User: The target is a bacterial HIT family protein.

Target sequence: MNDCIFCRIASGSVDPDLTVYEDAHVFIQISLHQKTGNRGHLLVIPKQHVANLFESPDELDAPLFSAIRRASTAVKKAFAADGIQIRQNNEAAAGQDVFHLHFHVIPRYHEDAFDRSHYELVPEEDRRNLADRINGHIH

Starting binder: SSEKERLEVYTQLIIMGIHHNRNDGMSKEDAEGFVRNALKVMPSLDQEEIREKLQKQIDKIYQ

Computed backbone of the complex, before any changes:
């Protein structure tokens, strides 16, 4: 697996230290792409390279679900979200574009513009501020 | 990690963003604006080559 973005991030060879949680199996980081009205969007990612849900070994089930709950709870508290959307796509037909299993954890608000807004790359200073807010709630 | 390696990862993430935004209905013109904004947050090395690569990706995606 030559150029898996998430494997390169997991190995520490790249990434601006925006991981807000890490254990033996998973890491949680600030998404580089977020919609302006829904800041606090996290990714929950296994360190092991598995392409999708079907290839995930049973050993990841509990660590992944626990990490998704941890991320969801932290985001809801840190950003006073009205709800939490969890999204995971399997294979290209379902919209998967990075073939390393990952779960989006997205803060949502009543009447938000999420479905009619676009993703932007979040500047590093803003990502640091988001990480600071999340770090107060994720441990 | 090297600055070149960071630049490669950021470039790949920008390309992913182009795909995500096209799926959300973003026009080609707005995708070009997305790229301009994304380049503002990147390391300054070799931006002309990266800009050309990203424009080629936009052209391909919006064919």
């Amino acid at each position: 697996m030559n150029d898996c973005i998430f494997c390169r991030i997991a190995s520490g060879s790249v990434d601006p230290d925006l991981t807000v949680y890490e254990d033996a199996h998973v890491f949680i980081q600030i998404s580089l792409h977020q919609k302006t009205g829904n800041r606090g969007h996290l990714l929950v990612i296994p360190k092991q390279h598995v392409a999708n849900l079907f290839e995930s070994p049973d050993e990841l089930d509990a660590p992944l679900f626990s990490a998704i709950r941890r991320a969801s709870t932290a985001v809801k508290k840190a950003f006073a979200a009205d709800g939490i959307q969890i999204r995971q796509n399997n294979e290209a037909a379902a919209g998967q574009d990075v073939f390393h299993l990952h779960f989006h954890v997205i803060p949502r608000y009543h009447e938000d513009a999420f479905d009619r807004s676009h993703y932007e790359l979040v500047p590093e200073e803003d990502r640091r501020n988001l990480a600071d807010r999340i770090n107060g709630h994720i441990h | 990690s090297s600055e070149k390696e960071r630049l490669e990862v950021y470039t790949q993430l920008i390309i992913m963003g182009i795909h995500h935004n096209r799926n959300d209905g973003m026009s080609k013109e707005d995708a070009e604006g997305f790229v301009r904004n994304a380049l503002k947050v990147m390391p300054s090395l070799d931006q002309e080559e990266i800009r050309e690569k990203l424009q080629k990706q936009i052209d391909k995606i919006y064919q």

All structures and outcomes here are computed by a model that predicts and rates the interface, and none is confirmed by experiment.

The binder's H20, in helix 1, hydrogen-bonds to target D97 and rests against Y119. What does H20→M do?

Advisor: Predicted binding is far stronger, and the replacement is kept. Methionine gives up the hydrogen bond but reaches target H33 and H104 as well as Y119. A flexible, nonpolar chain probably fits better among these rings.

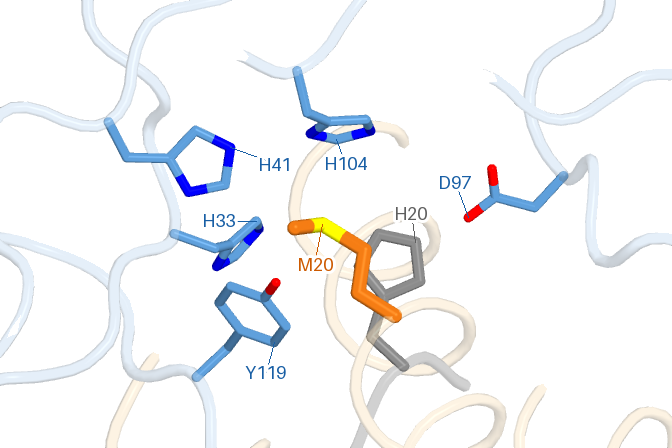
H20→M near target H33, D97, H104 and Y119, with the old side chain gray, the new one orange and target residues blue. Here and below, any dashes link polar atoms that lie close in one sampled model; only those that persist from model to model count as bonds in the text.

User: Binder G17 only grazes target H33, while M20 lies against H33, H104 and Y119. What about G17→A with M20→F?

Advisor: This mutant badly underperforms the best design so far in silico. It cannot be placed confidently on the target, so crowding near H33 is only a guess.

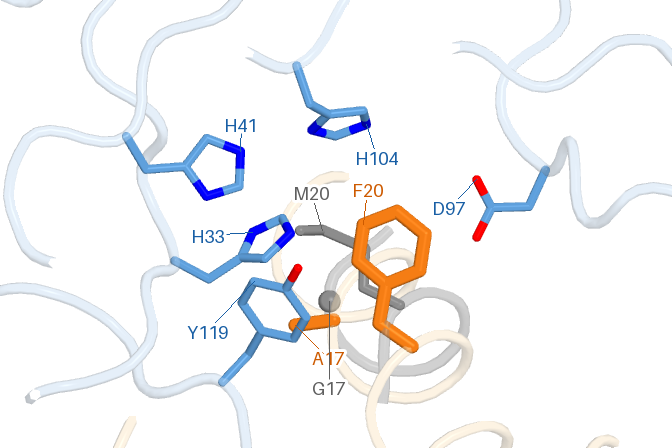
G17→A and M20→F near target H33, H104 and Y119.

User: Suppose M20→F comes with D24→M, replacing the binder's salt bridge partner for target K35?

Advisor: That is far inferior by the score. F20 meets target H33, D97 and Y119 but misses H104, and M24 trades the salt bridge for contact with target D115. Either loss could matter.

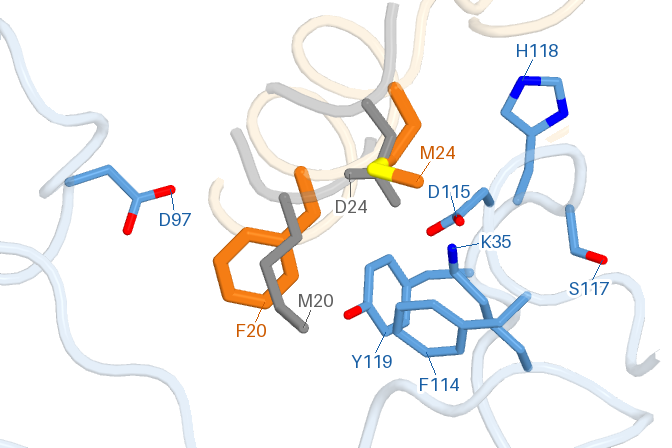
M20→F and D24→M near target K35, D97, D115 and Y119.

User: Binder N21 touches target Y119 and hydrogen-bonds to its backbone. How does N21→Q fare with G17→A, beside target H33?

Advisor: Predicted binding is weaker. Q21 keeps those interactions and A17 now presses on H33. The extra bulk may strain a close fit, though the contacts show no clear cause.

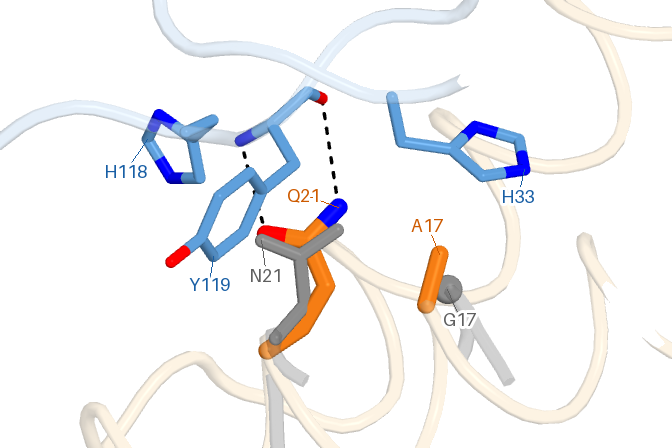
G17→A and N21→Q near target H33, H118 and Y119.

User: And G17→N with N23→L, where the binder's N23 hydrogen-bonds to the backbone of target G95?

Advisor: The pair underperforms heavily in silico, and no reliable binding arrangement emerges. Leucine's side chain cannot make that bond, and asparagine may not fit at position 17.

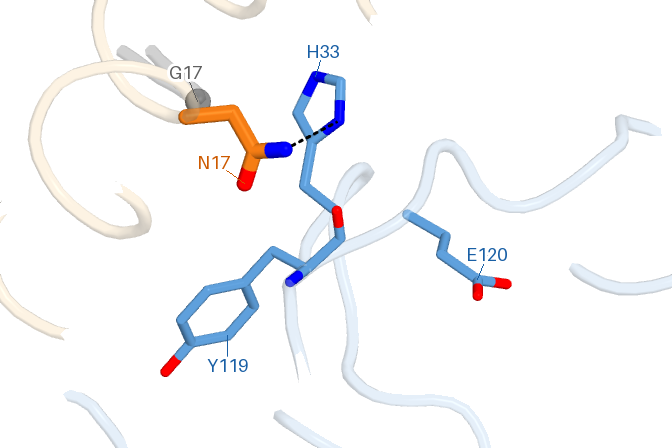
G17→N near target H33, Y119 and E120.

User: M26, in a binder loop, leans on target H118. What happens with M26→F alone?

Advisor: Predicted binding becomes much weaker. Phenylalanine still touches H118, so the contacts do not explain the drop. A rigid ring may adapt less well than methionine.

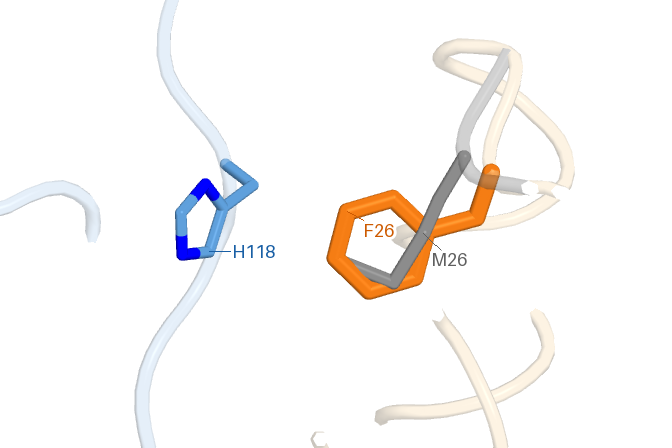
M26→F beside target H118.

User: Binder Q12 contacts target I5, and N21 bonds to the target's Y119 backbone. What of Q12→I with N21→Y?

Advisor: By the score, this mutant is far inferior. Its placement is uncertain. Tyrosine may be too large for position 21, but the two replacements cannot be separated.

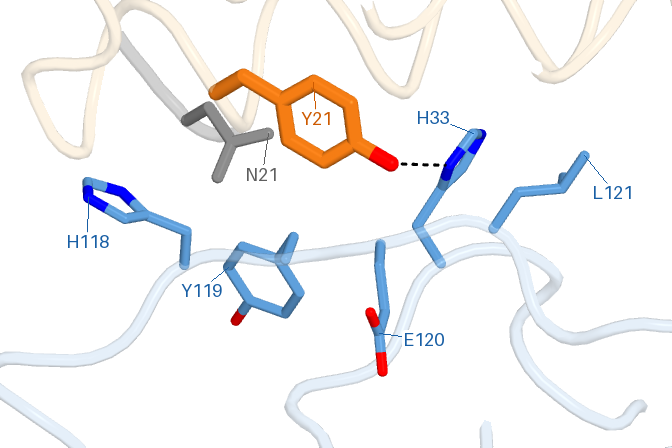
N21→Y near target H118, Y119 and E120.

User: Binder Y10 brushes target D15, L32 and R127, while E52 in helix 3 has no lasting target contact. How do Y10→M and E52→A do?

Advisor: They outperform the best design so far in silico, and both are carried forward. M10 settles against target L32, and binder E5 gains contact with target S13. A52 stays off the interface. Better nonpolar packing at position 10 is plausible, although alanine could also help by favoring a helix.

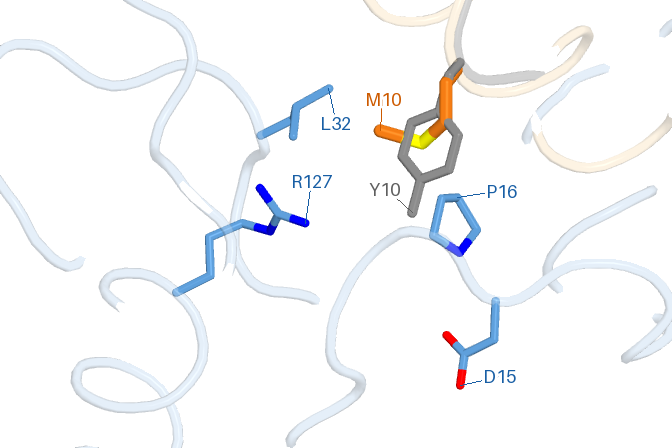
Y10→M near target D15, L32 and R127.

User: What if G17→A, beside target H33, accompanies M20→H, removing the methionine that meets target H33, H104 and Y119?

Advisor: Predicted binding is far weaker. A17 touches H33, but H20 retains only Y119, and binder N23 loses its bond to target G95. This agrees with the earlier preference for methionine at position 20.

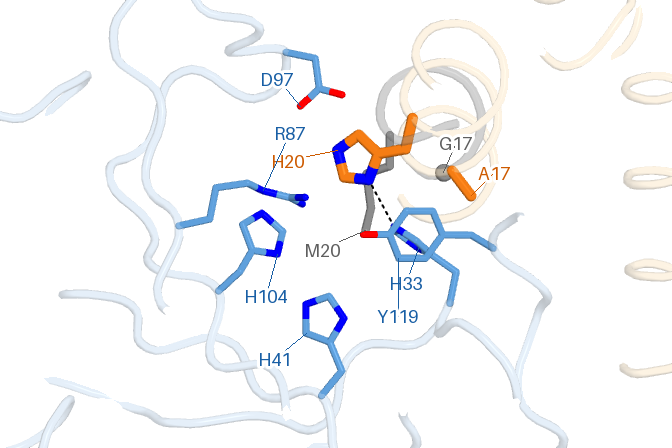
G17→A and M20→H near target H33, H104 and Y119.

User: And G17→N by itself, where glycine just skims target H33?

Advisor: It is far inferior by the score, with no dependable placement on the target. This replacement suffices for the drop, suggesting little room where the helix passes H33.

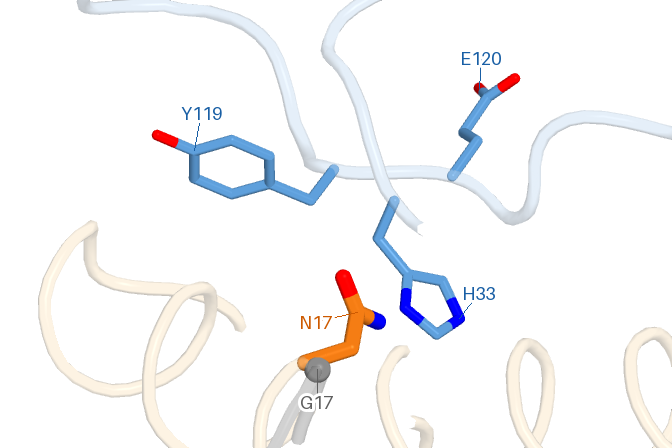
G17→N beside target H33, Y119 and E120.

User: Binder L13 contacts target I5 and L32, and its backbone bonds to H33. Binder M42 rests on target L121. What follows from L13→F with M42→E?

Advisor: Predicted binding is stronger, making this the best design so far. F13 keeps leucine's interactions and adds target F6 and I9, perhaps filling that hydrophobic patch more fully. E42 leaves L121 and sits near the like-charged target E124. That looks less helpful, but neither replacement is tested alone.

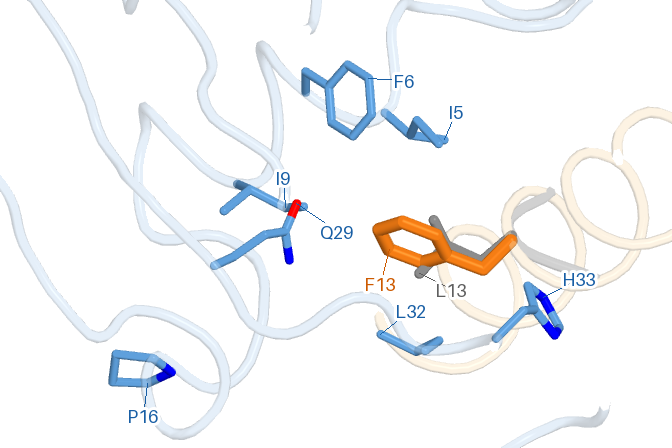
L13→F among target I5, F6, I9 and L32.

User: How about Q12→Y and M26→Q, at binder positions touching target I5 and H118, respectively?

Advisor: The mutant underperforms in silico. Y12 still meets I5, but Q26 hardly reaches H118, and binder M20 loses target H104. Looser packing may be responsible.

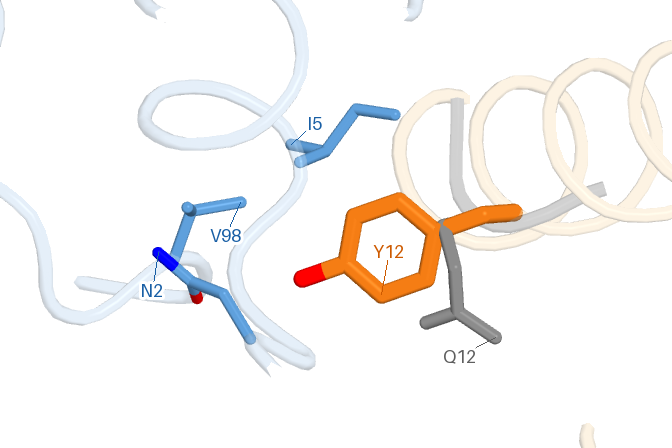
Q12→Y near target N2, I5 and V98.

User: Binder H19 lies against target D97, and G17 is close to target H33. What do G17→T and H19→N give?

Advisor: They give much weaker predicted binding. N19 keeps D97, while T17 hydrogen-bonds to H33 and touches target Y119. However, H33 loses its bond to the binder's F13 backbone and its contact with M20, so threonine seems to displace more useful interactions.

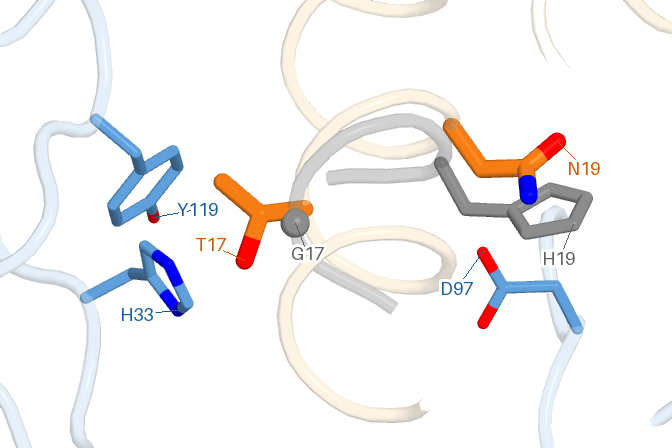
G17→T and H19→N near target H33, D97 and Y119.

User: Binder E42 sits near the negative charge of target E124. What about E42→N, together with M26→F at the contact with target H118?

Advisor: The result is far inferior by the score. F26 retains H118, N42 only skims target L121 and R127, and binder F13 and I14 lose target F6 and L121, respectively. Since M26→F is damaging alone, this says little about position 42.

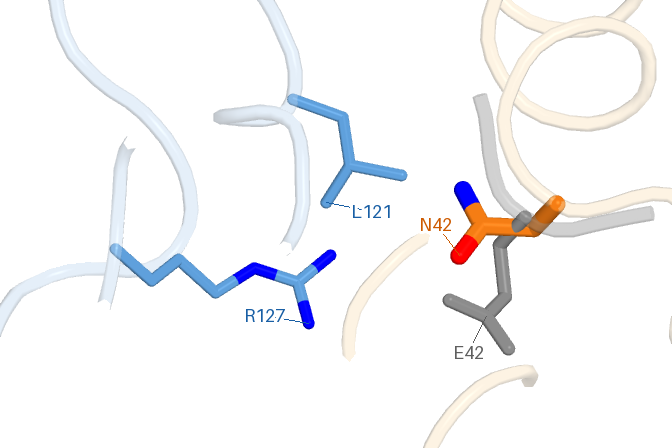
E42→N near target L121 and R127.

User: What does N21→R do, given that asparagine both touches target Y119 and bonds to its backbone?

Advisor: It underperforms by a wide margin in silico. Arginine keeps the bond but loses the packing. Salt bridges from binder E5 to target R8 and binder D24 to target R87 also disappear, suggesting that the long side chain shifts the helix.

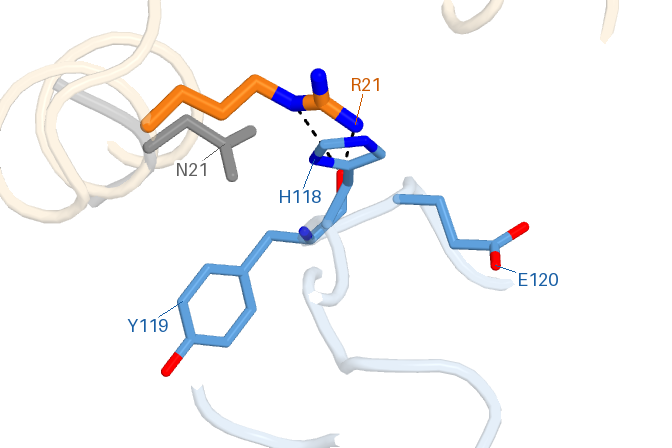
N21→R near target H118, Y119 and E120.

User: Binder M16 contacts target F6 and V98, and F34 in helix 2 covers target H33, Y119 and E120. What about M16→Y with F34→K?

Advisor: Binding is predicted to be weaker. Y16 exchanges F6 for target I5. K34 forms a salt bridge with E120 and touches target H118, but leaves H33 and Y119. The new charge pair apparently does not repay the lost packing against rings.

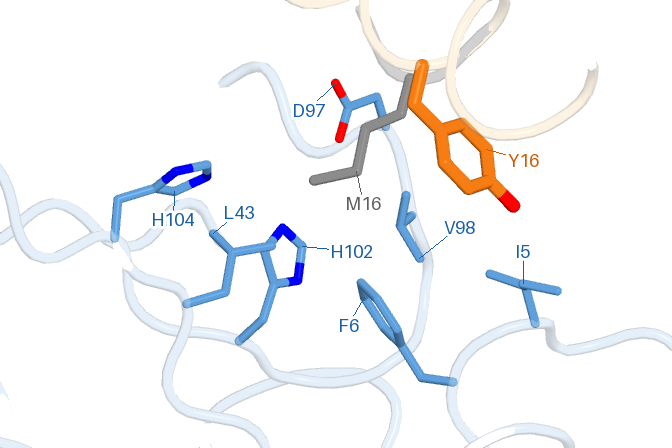
M16→Y near target I5, F6 and V98.

User: Binder V9 touches target R8 and V14, while F13 spans target I5, F6, I9 and L32. How do V9→D and F13→L compare?

Advisor: Predicted binding is about the same, and the best design so far stands. D9 forms a salt bridge with R8 as binder E5 and E8 lose theirs, and L13 no longer reaches F6 or I9. Gains and losses may cancel, or phenylalanine may matter less than its contacts suggest.

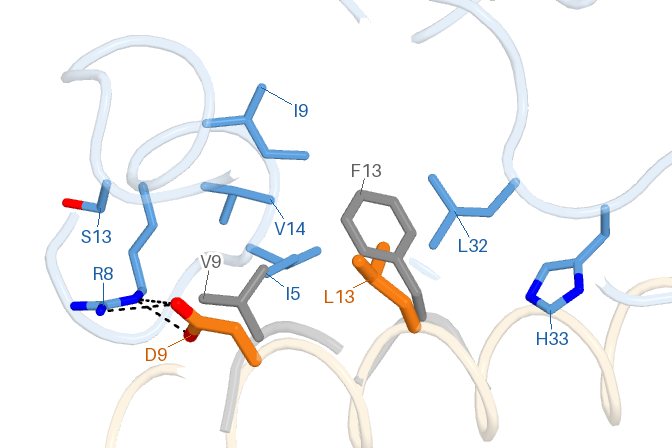
V9→D and F13→L near target I5, R8, V14 and L32.

User: What happens when G17→I alone replaces the glycine that grazes target H33?

Advisor: The mutant is far inferior by the score. I17 reaches target H33, Y119 and L121, but the binder's F13 backbone bond is lost, along with M10's contact with target L32 and M16's with target F6. Isoleucine probably wedges the helix away.

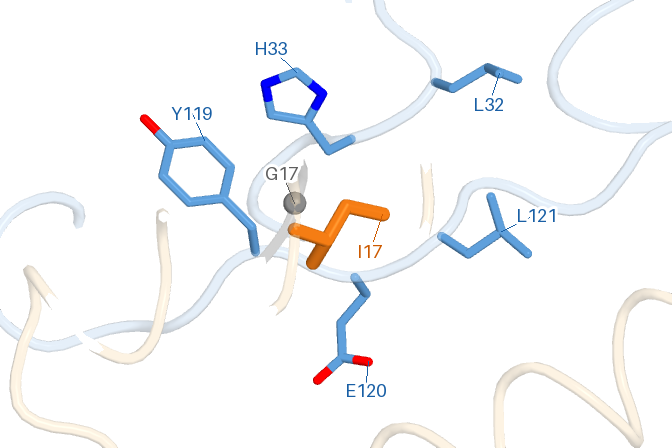
G17→I near target H33, Y119 and L121.

User: And G17→I with M20→I, changing the residue that lies against target H33, H104 and Y119?

Advisor: Predicted binding is much weaker. I17 touches H33 and Y119, I20 keeps only Y119, and the F13 backbone bond again disappears. The shorter, branched residue at position 20 seems to sacrifice reach without relieving the crowding.

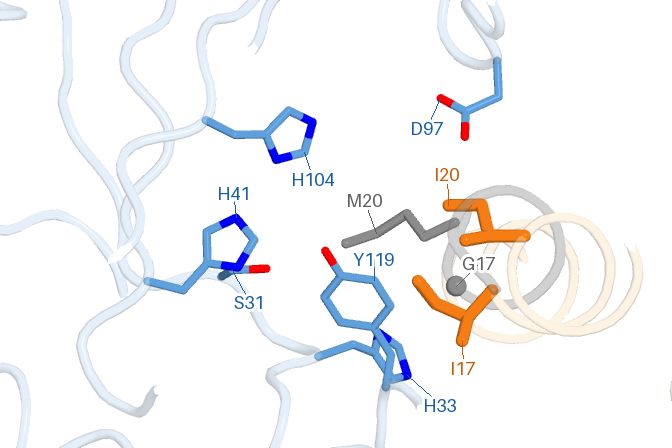
G17→I and M20→I near target H33, H104 and Y119.

User: Which design is best overall, and what does this target want from a binder?

Advisor: The best carries Y10→M, L13→F, H20→M, M42→E and E52→A. Its modelled interface is confident, and its predicted binding is far stronger than the starting binder's.

Its sequence: SSEKERLEVMTQFIIMGIHMNRNDGMSKEDAEGFVRNALKVEPSLDQEEIRAKLQKQIDKIYQ

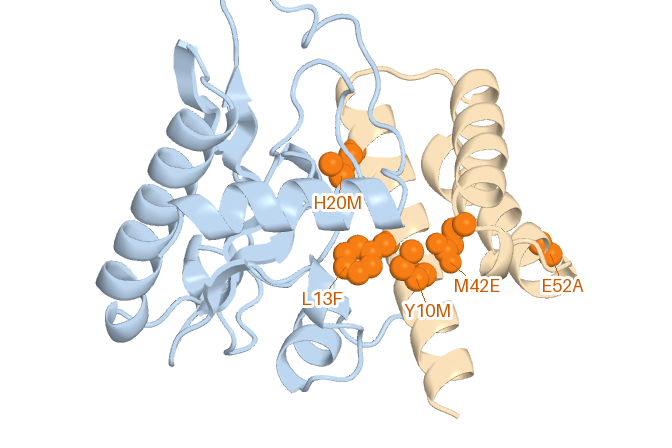
The whole complex, with the target pale blue, the binder pale orange and side chains that differ from the start as orange spheres.

The predictions favor a binder whose first helix lies close against target H33. Methionine at position 20, reaching target H33, H104 and Y119, is the clearest gain. Glycine is favored at 17: every mutant with a side chain there underperforms, although only asparagine and isoleucine are tested alone.

Nonpolar residues at binder positions 10, 13 and 16 suit the target's I5, F6, I9, L32 and V98, with the caution that this evidence comes from paired replacements. Flexible M26 covers target H118, and aromatic F34 covers target H33 and Y119. The favored design also keeps its polar anchors: N21 and N23 bond to the target backbone at Y119 and G95, D24 pairs with target K35 and R87, and E5 and E8 pair with target R8.

The predictions disfavor added bulk at binder positions 17 and 21, rings at 20 and phenylalanine at 26, especially where a new contact comes at the cost of existing ones along the helix.